Antibody design against nitrogen regulatory protein P-II

The target is bacterial nitrogen regulatory protein P-II: MNEIKLHPLKKLEIILQGEHREFATDLLDRAGVKGYTIIGNLSGKGAHGMYEGHLMFNEDDVLIMIIAAVPPSLFDSLLEGFLPFFEAHSGVILVSDIQVGRLVKFMG

The starting antibody Fv, numbered sequentially along each chain, is: VH: QVQLQQSGAELAKPGASVNLSCKASGYTFTNVFMHWVKQRPGQGLEWIGYIYTKYGLISYNQQFKDKATLTADKSSSTAYMQLSRLTYEDSSVYYCARREIPLIGNEQLMEVWGTGTTVTVSS VL: DVLMTQIPLSLPVSLGDQASISCRSSQNLRLTESLVRLEWYLQKPGQSPKLLIYKASNRASGVPDRFSGSGSGTDFTLKISRVEAEDLGVYYCFQRGYAPYTFGSGTKLEIK

Co-folded model of the target and the binder:
């Protein structure tokens, strides 16, 4: 009998320009985040106008979203890294409390 | 052990520019915030800005945005601050300070300050 | 800009006394239940500042346990349970919750 447990985690949705991808993934990796998903080529609207994705050879100019489910114990460390970045650059971190049914992947 | 060696005292005339350096020795220069702080003689501390050394990400106090220019050279493990169009009010001690992001396994915040560079602006 | 108000500006003590320094922020510095962006520094005469307390209450490496910090929102306190000669100098609170980051005006701890 397979047992599935739901475990409380923080879901991060990190929206930033693609040129800053390596900063963000480096921070997630160094903090011990075990996995994340990157969604590229985003379009949207911010306070200062519309953002549009481009299917061009230079993906650095488009918005991306990085999605990660992290243990609550990592959250403050990730904020310490991302908050100064967002003071200097466009973007946002959306934070949700979630439960996840595949905890083995996130527990390492 | 991490140390920050700051450049020597500067004597400059109004209108000139100076370039202050802050060289890290010991551990890694990358993946840190290098902050700069001003202290006028006999007065308190004023935050100028930082540079995140690996990616060159910079944040300025708006009061210093047209005064200070922050750069970093990874090959020499040195952060720089250029002060331009100097006035008498720029006469101060300037500190650099290294701050790590407190990540997993780091129970204590690691922060190191340089010894400061005195800049004197006089005619 | 976030205003950081320190009280007192000067604190004369005898060695062995308890000392208490207050810092009030014009903005709430609590970002999460565990993350408060308030720090305390000591600057001894002729020296650069040295971090004492981070996250309002956590002692930095090498800081004696006679130093303690408290507070969680806008009102913060640094206490020294038994002042020693090496504790003399100027104490600053510092906020990193809102750019530009700002220091308090300082509290000079000195011998009576």
């Amino acid at each position: 009998m397979n047992e599935i447990k739901l475990h409380p985690l923080k879901k991060l949705e990190i929206i930033l320009q693609g040129e800053h991808r390596e900063f963000a993934t480096d921070l997630l990796d160094r903090a011990g985040v075990k996995g994340y998903t990157i969604i590229g080529n985003l379009s949207g609207k911010g306070a200062h106008g519309m953002y549009e994705g481009h299917l061009m050879f230079n993906e650095d100019d488009v918005l991306i979203m990085i999605i990660a489910a992290v243990p609550p114990s990592l959250f403050d460390s990730l904020l310490e890294g991302f908050l100064p970045f967002f003071e200097a650059h466009s973007g946002v971190i959306l934070v949700s409390d979630i439960q996840v049914g595949r905890l083995v992947k996130f527990m390492g | 052990q991490v140390q920050l060696q700051q450049s020597g005292a500067e004597l400059a005339k109004p209108g000139a520019s100076v370039n202050l350096s802050c060289k890290a020795s010991g551990y890694t220069f990358t993946n840190v915030f290098m902050h700069w702080v001003k202290q006028r003689p006999g007065q308190g501390l004023e935050w100028i800005g930082y540079i995140y050394t690996k990616y060159g990400l910079i944040s300025y106090n708006q009061q210093f945005k047209d005064k200070a220019t922050l750069t970093a050279d990874k090959s020499s493990s040195t952060a720089y601050m250029q002060l331009s169009r100097l006035t008498y009010e720029d006469s101060s001690v300037y500190y650099c300070a290294r701050r790590e992001i407190p990540l997993i396994g780091n129970e204590q915040l690691m922060e190191v300050w340089g010894t400061g560079t005195t800049v004197t602006v006089s005619s | 800009d976030v205003l950081m108000t320190q009280i007192p500006l000067s604190l004369p003590v005898s060695l062995g006394d308890q000392a208490s320094i207050s810092c009030r922020s014009s903005q709430n510095l609590r970002l999460t239940e565990s993350l408060v962006r308030l720090e305390w520094y000591l600057q001894k005469p002729g020296q650069s500042p040295k971090l004492l307390i981070y996250k309002a209450s956590n002692r930095a490496s090498g800081v004696p346990d006679r130093f303690s910090g408290s507070g969680s929102g806008t009102d913060f306190t640094l206490k020294i349970s038994r002042v020693e000669a090496e504790d003399l100098g100027v104490y600053y609170c510092f906020q990193r919750g809102y750019a530009p980051y700002t220091f308090g005006s300082g509290t000079k701890l000195e011998i009576k």

Nothing here is measured in a lab: the structures are predicted, and each effect is judged from a computed score.

The first trial pairs heavy-chain Pro102→Leu with light-chain Ser34→Thr, and predicted affinity falls. In the starting design, Pro102 in CDR-H3 rests against target Glu80 and hydrogen bonds through its backbone to target Ser77, while Ser34 in CDR-L1 hydrogen bonds to target Asp76. Leucine frees a backbone that proline restrains, and threonine adds a methyl beside the hydroxyl. The variant has no reliable modelled placement, so the cause is unclear.

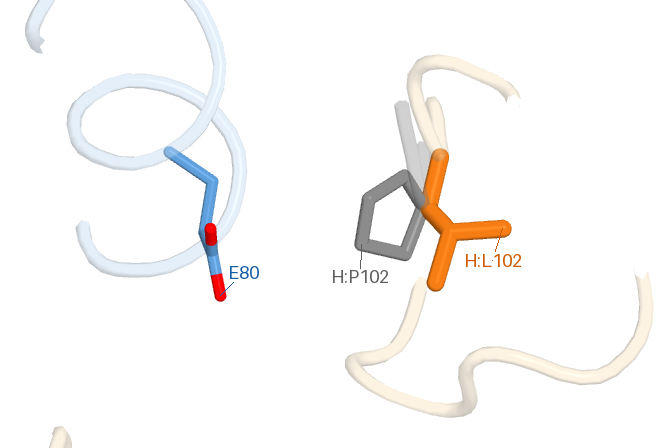
Heavy-chain Pro102→Leu near target Glu80, with the old side chain gray, the new one orange and the target blue. Here and below, any dashes link polar atoms that lie close in one sampled model; the description keeps to bonds found in a majority of the models.

Heavy-chain Asn31→Ile with light-chain Ala99→Leu scores far below the starting design. Asn31 in CDR-H1 lies against target Arg30, and Ala99 in CDR-L3 against target Glu87. Isoleucine removes a polar amide beside a charged residue, which may be costly, but the new complex is too uncertain to separate the swaps.

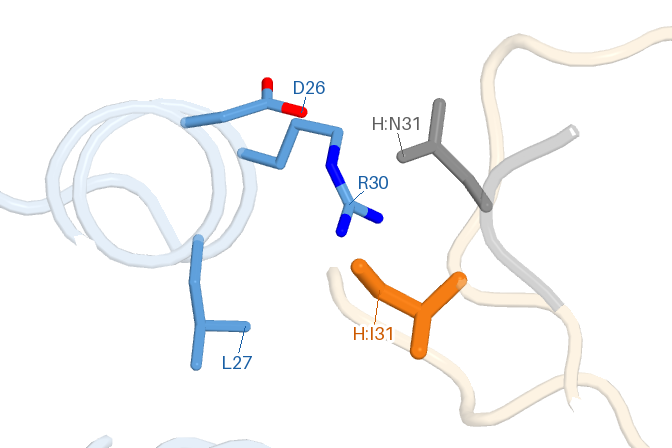
Heavy-chain Asn31→Ile, overlaid on the earlier design's pose, with target Asp26, Leu27 and Arg30.

Combining heavy-chain Ile58→Thr with light-chain Ala99→Leu is expected to reduce affinity greatly. Ile58 in CDR-H2 only grazes target Ala88, so its contact hardly explains the drop. Leu99 again adds bulk where alanine meets target Glu87, but it is not tested alone and no dependable structure emerges.

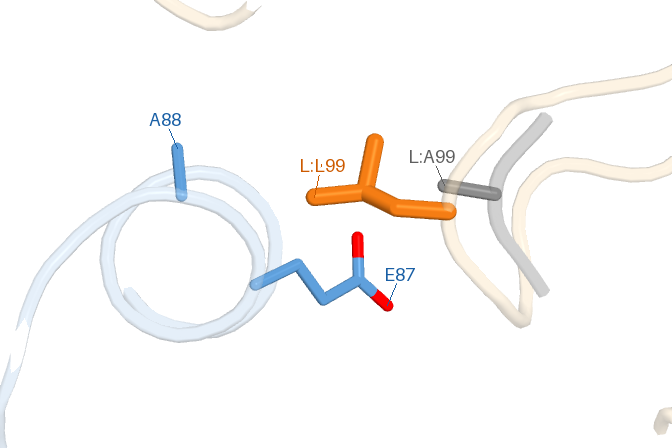
Light-chain Ala99→Leu with target Glu87 and Ala88.

With heavy-chain Asn31→Trp, Tyr50→Glu and Pro102→His, predicted affinity falls steeply. Tyr50 in CDR-H2 covers target Pro84 and hydrogen bonds to its backbone. Glutamate trades that ring for a negative charge near target Glu87, while the other swaps bring larger rings to the sites beside target Arg30 and Glu80. Repulsion and crowding are both plausible, though the binding arrangement is unresolved.

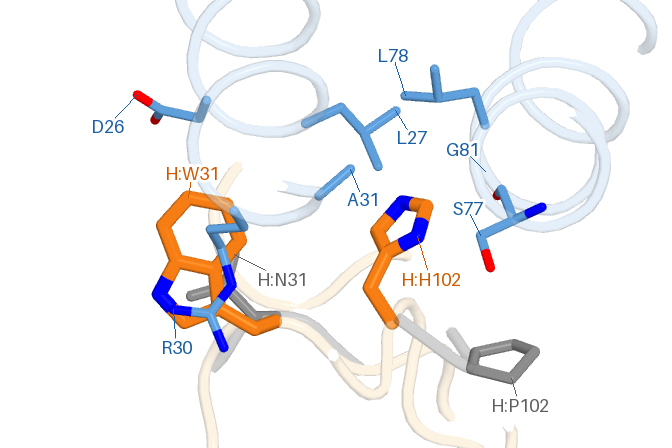
Heavy-chain Pro102→His and Asn31→Trp with target Asp26, Leu27, Arg30, Ala31, Ser77 and Gly81.

Heavy-chain Tyr55→Lys, light-chain Thr32→Asp and light-chain Gly97→Arg are together far inferior by the score. Tyr55 in CDR-H2 lies on target Glu22 and Phe23 and hydrogen bonds to target Asp26. Thr32 in CDR-L1 touches target Phe75 and hydrogen bonds to Asp76, and Gly97 in CDR-L3 just brushes target Glu87. No trustworthy pose results, but losing the ring and putting an acid beside target Asp76 are reasonable suspects.

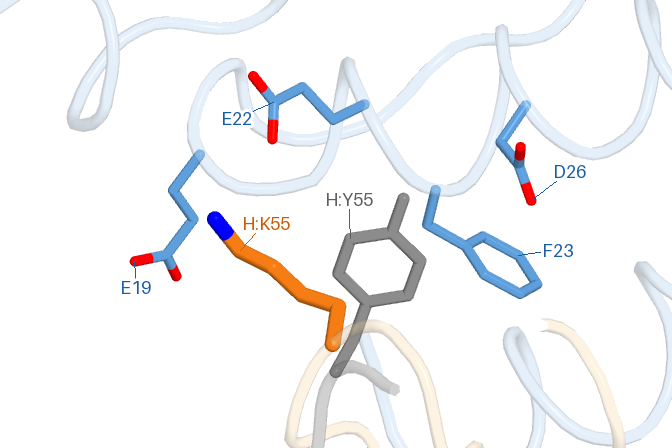
Heavy-chain Tyr55→Lys with target Glu19, Glu22, Phe23 and Asp26.

The next trial makes heavy-chain Tyr55→Val, heavy-chain Pro102→Tyr and light-chain Thr32→Lys, and is predicted to weaken binding sharply. Valine offers target Phe23 much less surface than tyrosine. Lysine complements the charge of target Asp76, but may be too long to replace threonine's close fit. Tyr102 adds bulk by target Ser77 and Glu80. These remain guesses, since the variant cannot be placed with confidence.

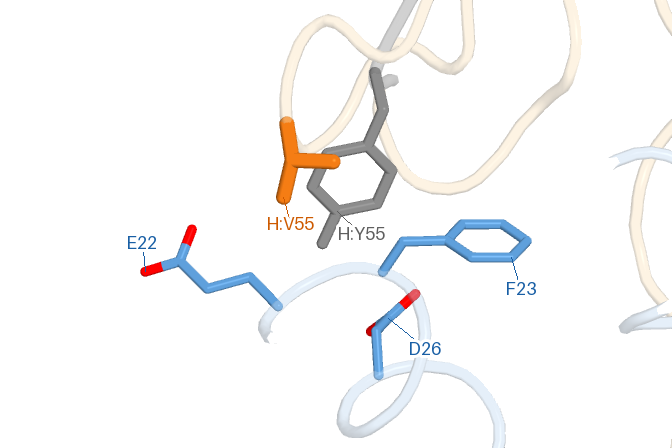
Heavy-chain Tyr55→Val with target Glu22, Phe23 and Asp26.

Heavy-chain Leu57→Phe, Pro102→Leu and Ile104→Leu leave predicted affinity about level. Phe57 in CDR-H2 meets the same target residues as leucine: Phe23, Phe85 and His89. Leu102 keeps the backbone bond to target Ser77 but leaves Glu80, and residue 104 in CDR-H3 shifts from target Leu74 to Arg30 and Ala31. Elsewhere, heavy-chain Tyr52 loses its hydrogen bond to target Arg30, and Tyr55 loses its hold on target Glu22 and Asp26. Gains and losses may cancel, and the starting design remains the best design so far.

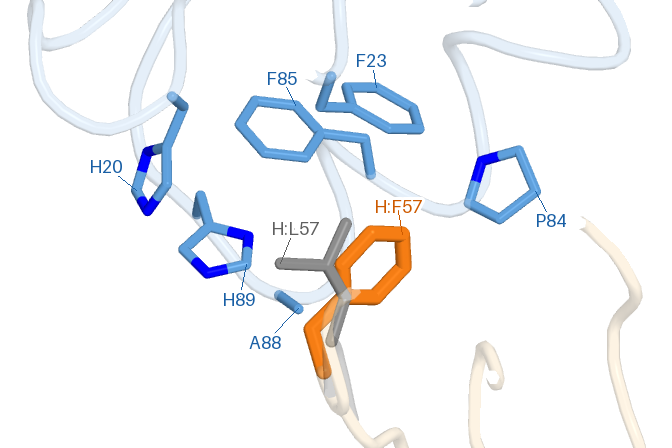
Heavy-chain Leu57→Phe with target His20, Phe23, Pro84, Phe85, Ala88 and His89.

Heavy-chain Phe33→Gln, Tyr52→Gly and Ile101→Thr score far below the best design so far. Phe33 in CDR-H1 sits on target Pro84, Tyr52 in CDR-H2 joins target Phe23 and Arg30, and Ile101 in CDR-H3 lies over target Glu80 and Gly81. All three swaps remove nonpolar surface, and glycine also forfeits a hydrogen bond. That could hollow out the interface, although there is no reliable structure to confirm it.

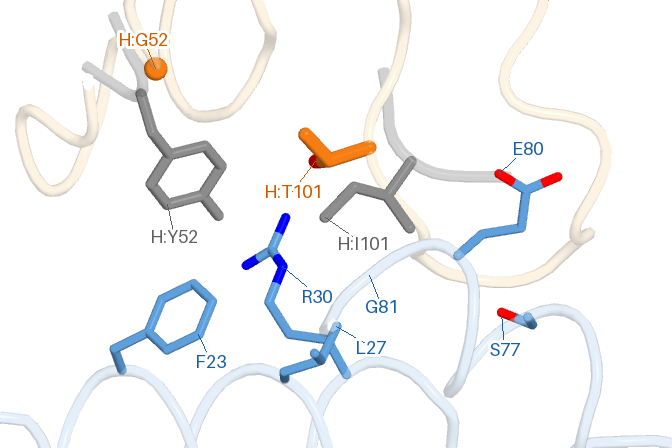
Heavy-chain Ile101→Thr and Tyr52→Gly with target Phe23, Leu27, Arg30, Ser77, Glu80 and Gly81.

Heavy-chain Leu57→Phe, heavy-chain Gly105→Pro and light-chain Arg96→Leu are predicted to strengthen binding. Phe57 keeps target Phe23, Phe85 and His89 and now reaches Ala88. Pro105 touches target Leu74, where glycine had no steady contact, and may stiffen CDR-H3. Neighboring Leu103 picks up target Leu27. In CDR-L3, Leu96 gives up arginine's salt bridge to target Glu80, while heavy-chain Tyr55 loses its bond to target Asp26 and Pro102 leaves Glu80. The added nonpolar packing seems to outweigh these losses, and all three swaps carry forward.

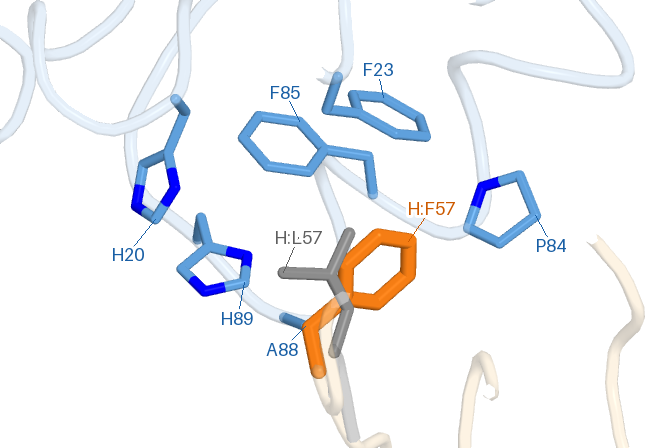
Heavy-chain Leu57→Phe with target His20, Phe23, Pro84, Phe85, Ala88 and His89.

On this new base, with heavy-chain Ile101→His, heavy-chain Pro102→Leu and light-chain Ala99→Leu, predicted affinity rises. Ile101 touched only target Glu80 here. Histidine lies against target Phe23, Leu27 and Gly81 and hydrogen bonds to Arg30 and the Gly81 backbone, as suits a ring with polar nitrogens. Leu102 takes over target Leu27, Arg30 and Ala31 from Leu103 and also touches Ser77, while the backbone bond to Ser77 passes to Leu103. Light-chain Leu99 stays on target Glu87. The resettled CDR-H3 probably explains the gain, and all three swaps are kept. Both leucine swaps appeared in lower-scoring variants, so their effects may depend on what accompanies them.

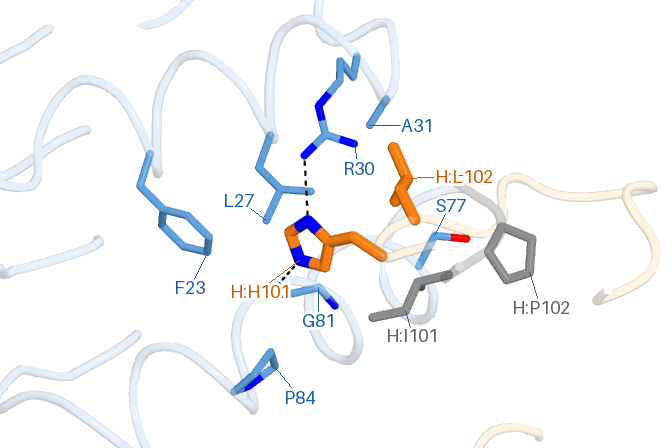
Heavy-chain Ile101→His and Pro102→Leu with target Phe23, Leu27, Arg30, Ala31, Ser77, Gly81 and Pro84.

Heavy-chain Tyr55→Pro with light-chain Leu99→Tyr and Tyr101→Arg is expected to reduce affinity by a wide margin. Pro55 still touches target Phe23 but lacks the hydrogen bond that tyrosine makes to the Glu22 backbone in this design. In CDR-L3, Tyr99 stays against target Glu87, and Arg101 replaces tyrosine's packing and hydrogen bond there with a salt bridge. Three heavy-chain contacts also vanish: Asn31 with target Arg30, the Lys54 salt bridge to target Asp26, and Leu102 with target Leu27. Proline may distort CDR-H2, and the new charge pair evidently does not compensate.

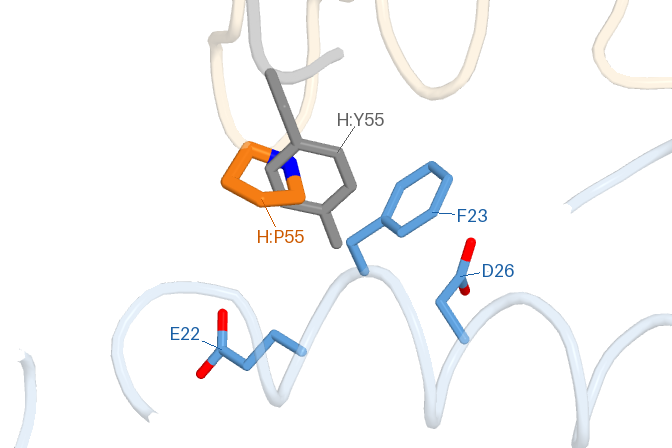
Heavy-chain Tyr55→Pro with target Glu22, Phe23 and Asp26.

Heavy-chain Met34→Ile with Ile104→Leu is superior by the score. Ile104 only skims target Arg30, Ala31 and Ser77, whereas leucine, branching farther from the backbone, settles against Ala31. Residue 34 in CDR-H1 has no steady target contact in either form, so any contribution is presumably indirect. The pair joins the best design so far.

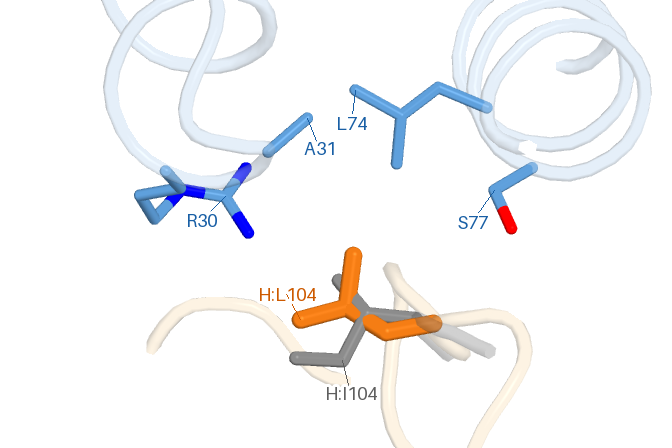
Heavy-chain Ile104→Leu with target Arg30, Ala31, Leu74 and Ser77.

Heavy-chain Phe33→Leu with light-chain Arg30→Leu is expected to enhance affinity. Leu33 keeps the contact with target Pro84, and heavy-chain Phe57 and His101 now reach that proline too, perhaps because the smaller side chain leaves room. Heavy-chain Tyr55 regains its bond to target Asp26, while light-chain Leu35 loses target Leu79. Light-chain residue 30 in CDR-L1 makes no lasting target contact before or after, so its role is unexplained. Both swaps are retained.

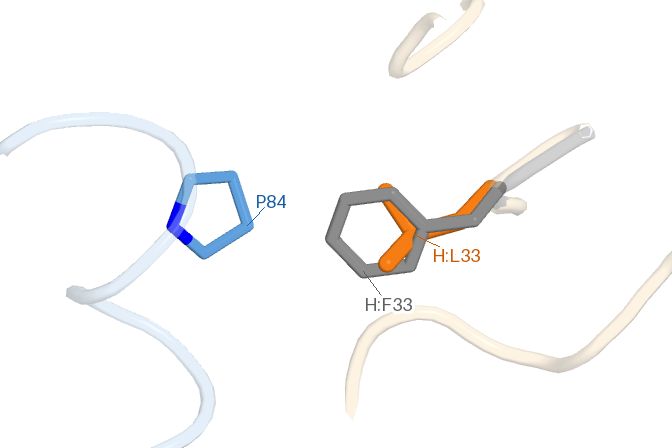
Heavy-chain Phe33→Leu with target Pro84.

Heavy-chain Asn31→Glu and Tyr55→Phe score about even with the best design so far. Glu31 turns asparagine's hydrogen bond with target Arg30 into a salt bridge, but approaches the like charge of target Asp26. Phe55 loses the hydrogen bond to Asp26 yet lies against it, as well as target Glu22 and Phe23, suggesting that the ring matters more than the hydroxyl. Heavy-chain Lys54 gains packing on target Asp26, and His101 loses target Leu27. Neither swap is kept.

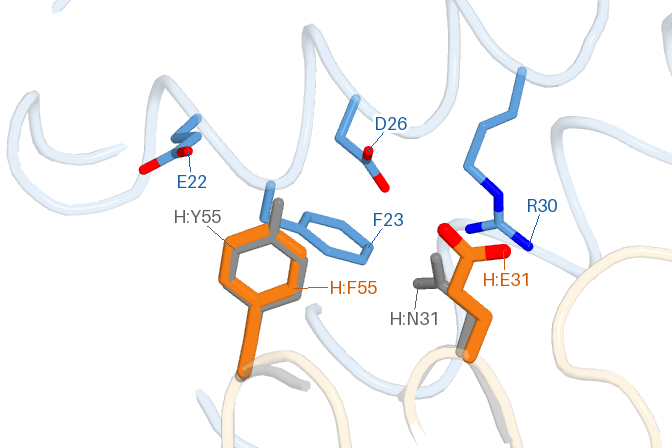
Heavy-chain Tyr55→Phe and Asn31→Glu with target Glu22, Phe23, Asp26 and Arg30.

With light-chain Ser34→Thr and Leu99→Val, predicted affinity is essentially unchanged. Threonine preserves the hydroxyl bond to target Asp76, and valine still touches target Glu87. Heavy-chain Tyr50 and Phe57 add contacts with target Glu87 and Ala88, respectively, without evident benefit. These conservative swaps appear tolerated but are not carried forward.

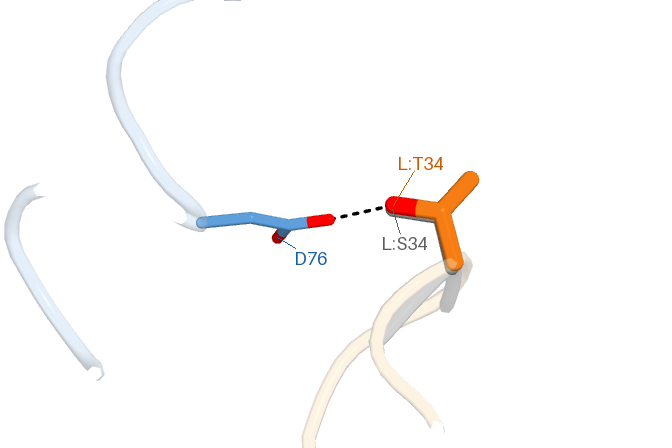
Light-chain Ser34→Thr with target Asp76.

Heavy-chain Asn31→Leu with Lys54→Tyr is predicted to weaken binding. Leu31 still touches target Arg30 but cannot hydrogen bond to it. In CDR-H2, Tyr54 loses lysine's salt bridge to target Asp26 and finds no steady replacement. New contacts from heavy-chain Phe57 to target Ala88 and light-chain Leu31 to target Leu79 apparently cannot offset the two lost polar links, and the swaps are dropped.

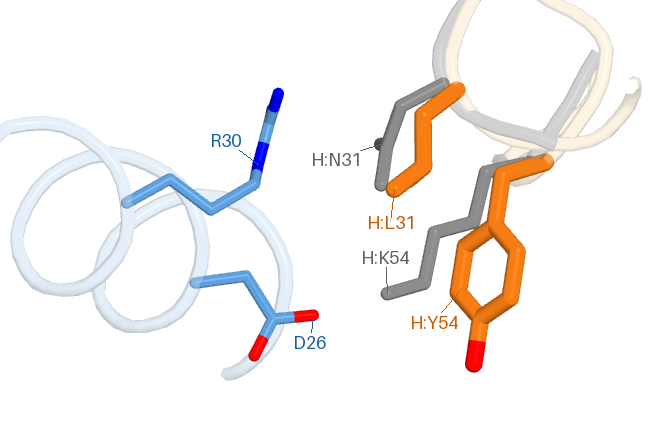
Heavy-chain Asn31→Leu and Lys54→Tyr with target Asp26 and Arg30.

The overall best design has a confidently predicted interface and scores far above the start. It carries heavy-chain Phe33→Leu, Met34→Ile, Leu57→Phe, Ile101→His, Pro102→Leu, Ile104→Leu and Gly105→Pro, with light-chain Arg30→Leu, Arg96→Leu and Ala99→Leu.

Its sequence is: VH: QVQLQQSGAELAKPGASVNLSCKASGYTFTNVLIHWVKQRPGQGLEWIGYIYTKYGFISYNQQFKDKATLTADKSSSTAYMQLSRLTYEDSSVYYCARREHLLLPNEQLMEVWGTGTTVTVSS VL: DVLMTQIPLSLPVSLGDQASISCRSSQNLLLTESLVRLEWYLQKPGQSPKLLIYKASNRASGVPDRFSGSGSGTDFTLKISRVEAEDLGVYYCFQLGYLPYTFGSGTKLEIK

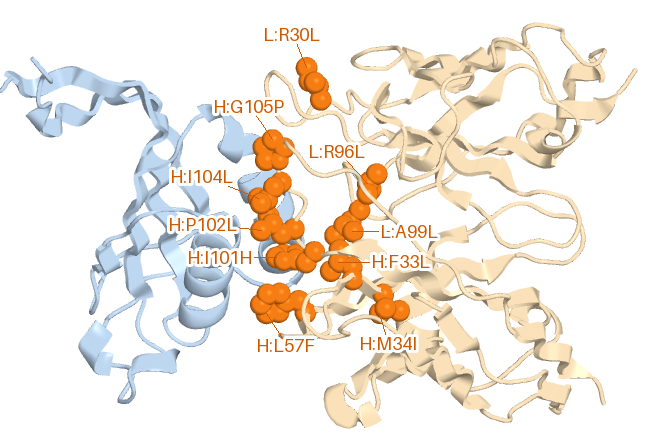
The final complex, with the target pale blue, the binder pale orange and side chains that differ from the start as orange spheres.

Although no swap is tested alone, the predictions favor close nonpolar packing on this largely helical surface. On the heavy chain, that means aromatic rings at 52, 55 and 57 around target Phe23, and Leu33 and Tyr50 on target Pro84. In CDR-H3 they favor His101 bonding to target Arg30 and Gly81, leucines at 102 and 104 by target Ala31, and Pro105 on target Leu74.

The target's charged residues appear to want polar partners: heavy-chain Asn31 or Glu31 for Arg30, heavy-chain Lys54 for Asp26, small hydroxyl side chains at light-chain 32 and 34 for Asp76, light-chain Arg37 and Lys55 for Glu80, and light-chain Tyr101 for Glu87. The predictions argue against combinations that remove the rings at heavy-chain 50, 52 or 55, make heavy-chain 31 hydrophobic, or put a charge at light-chain 32. They also caution against chasing salt bridges, since designs that add one score no higher and a design that gives one up improves.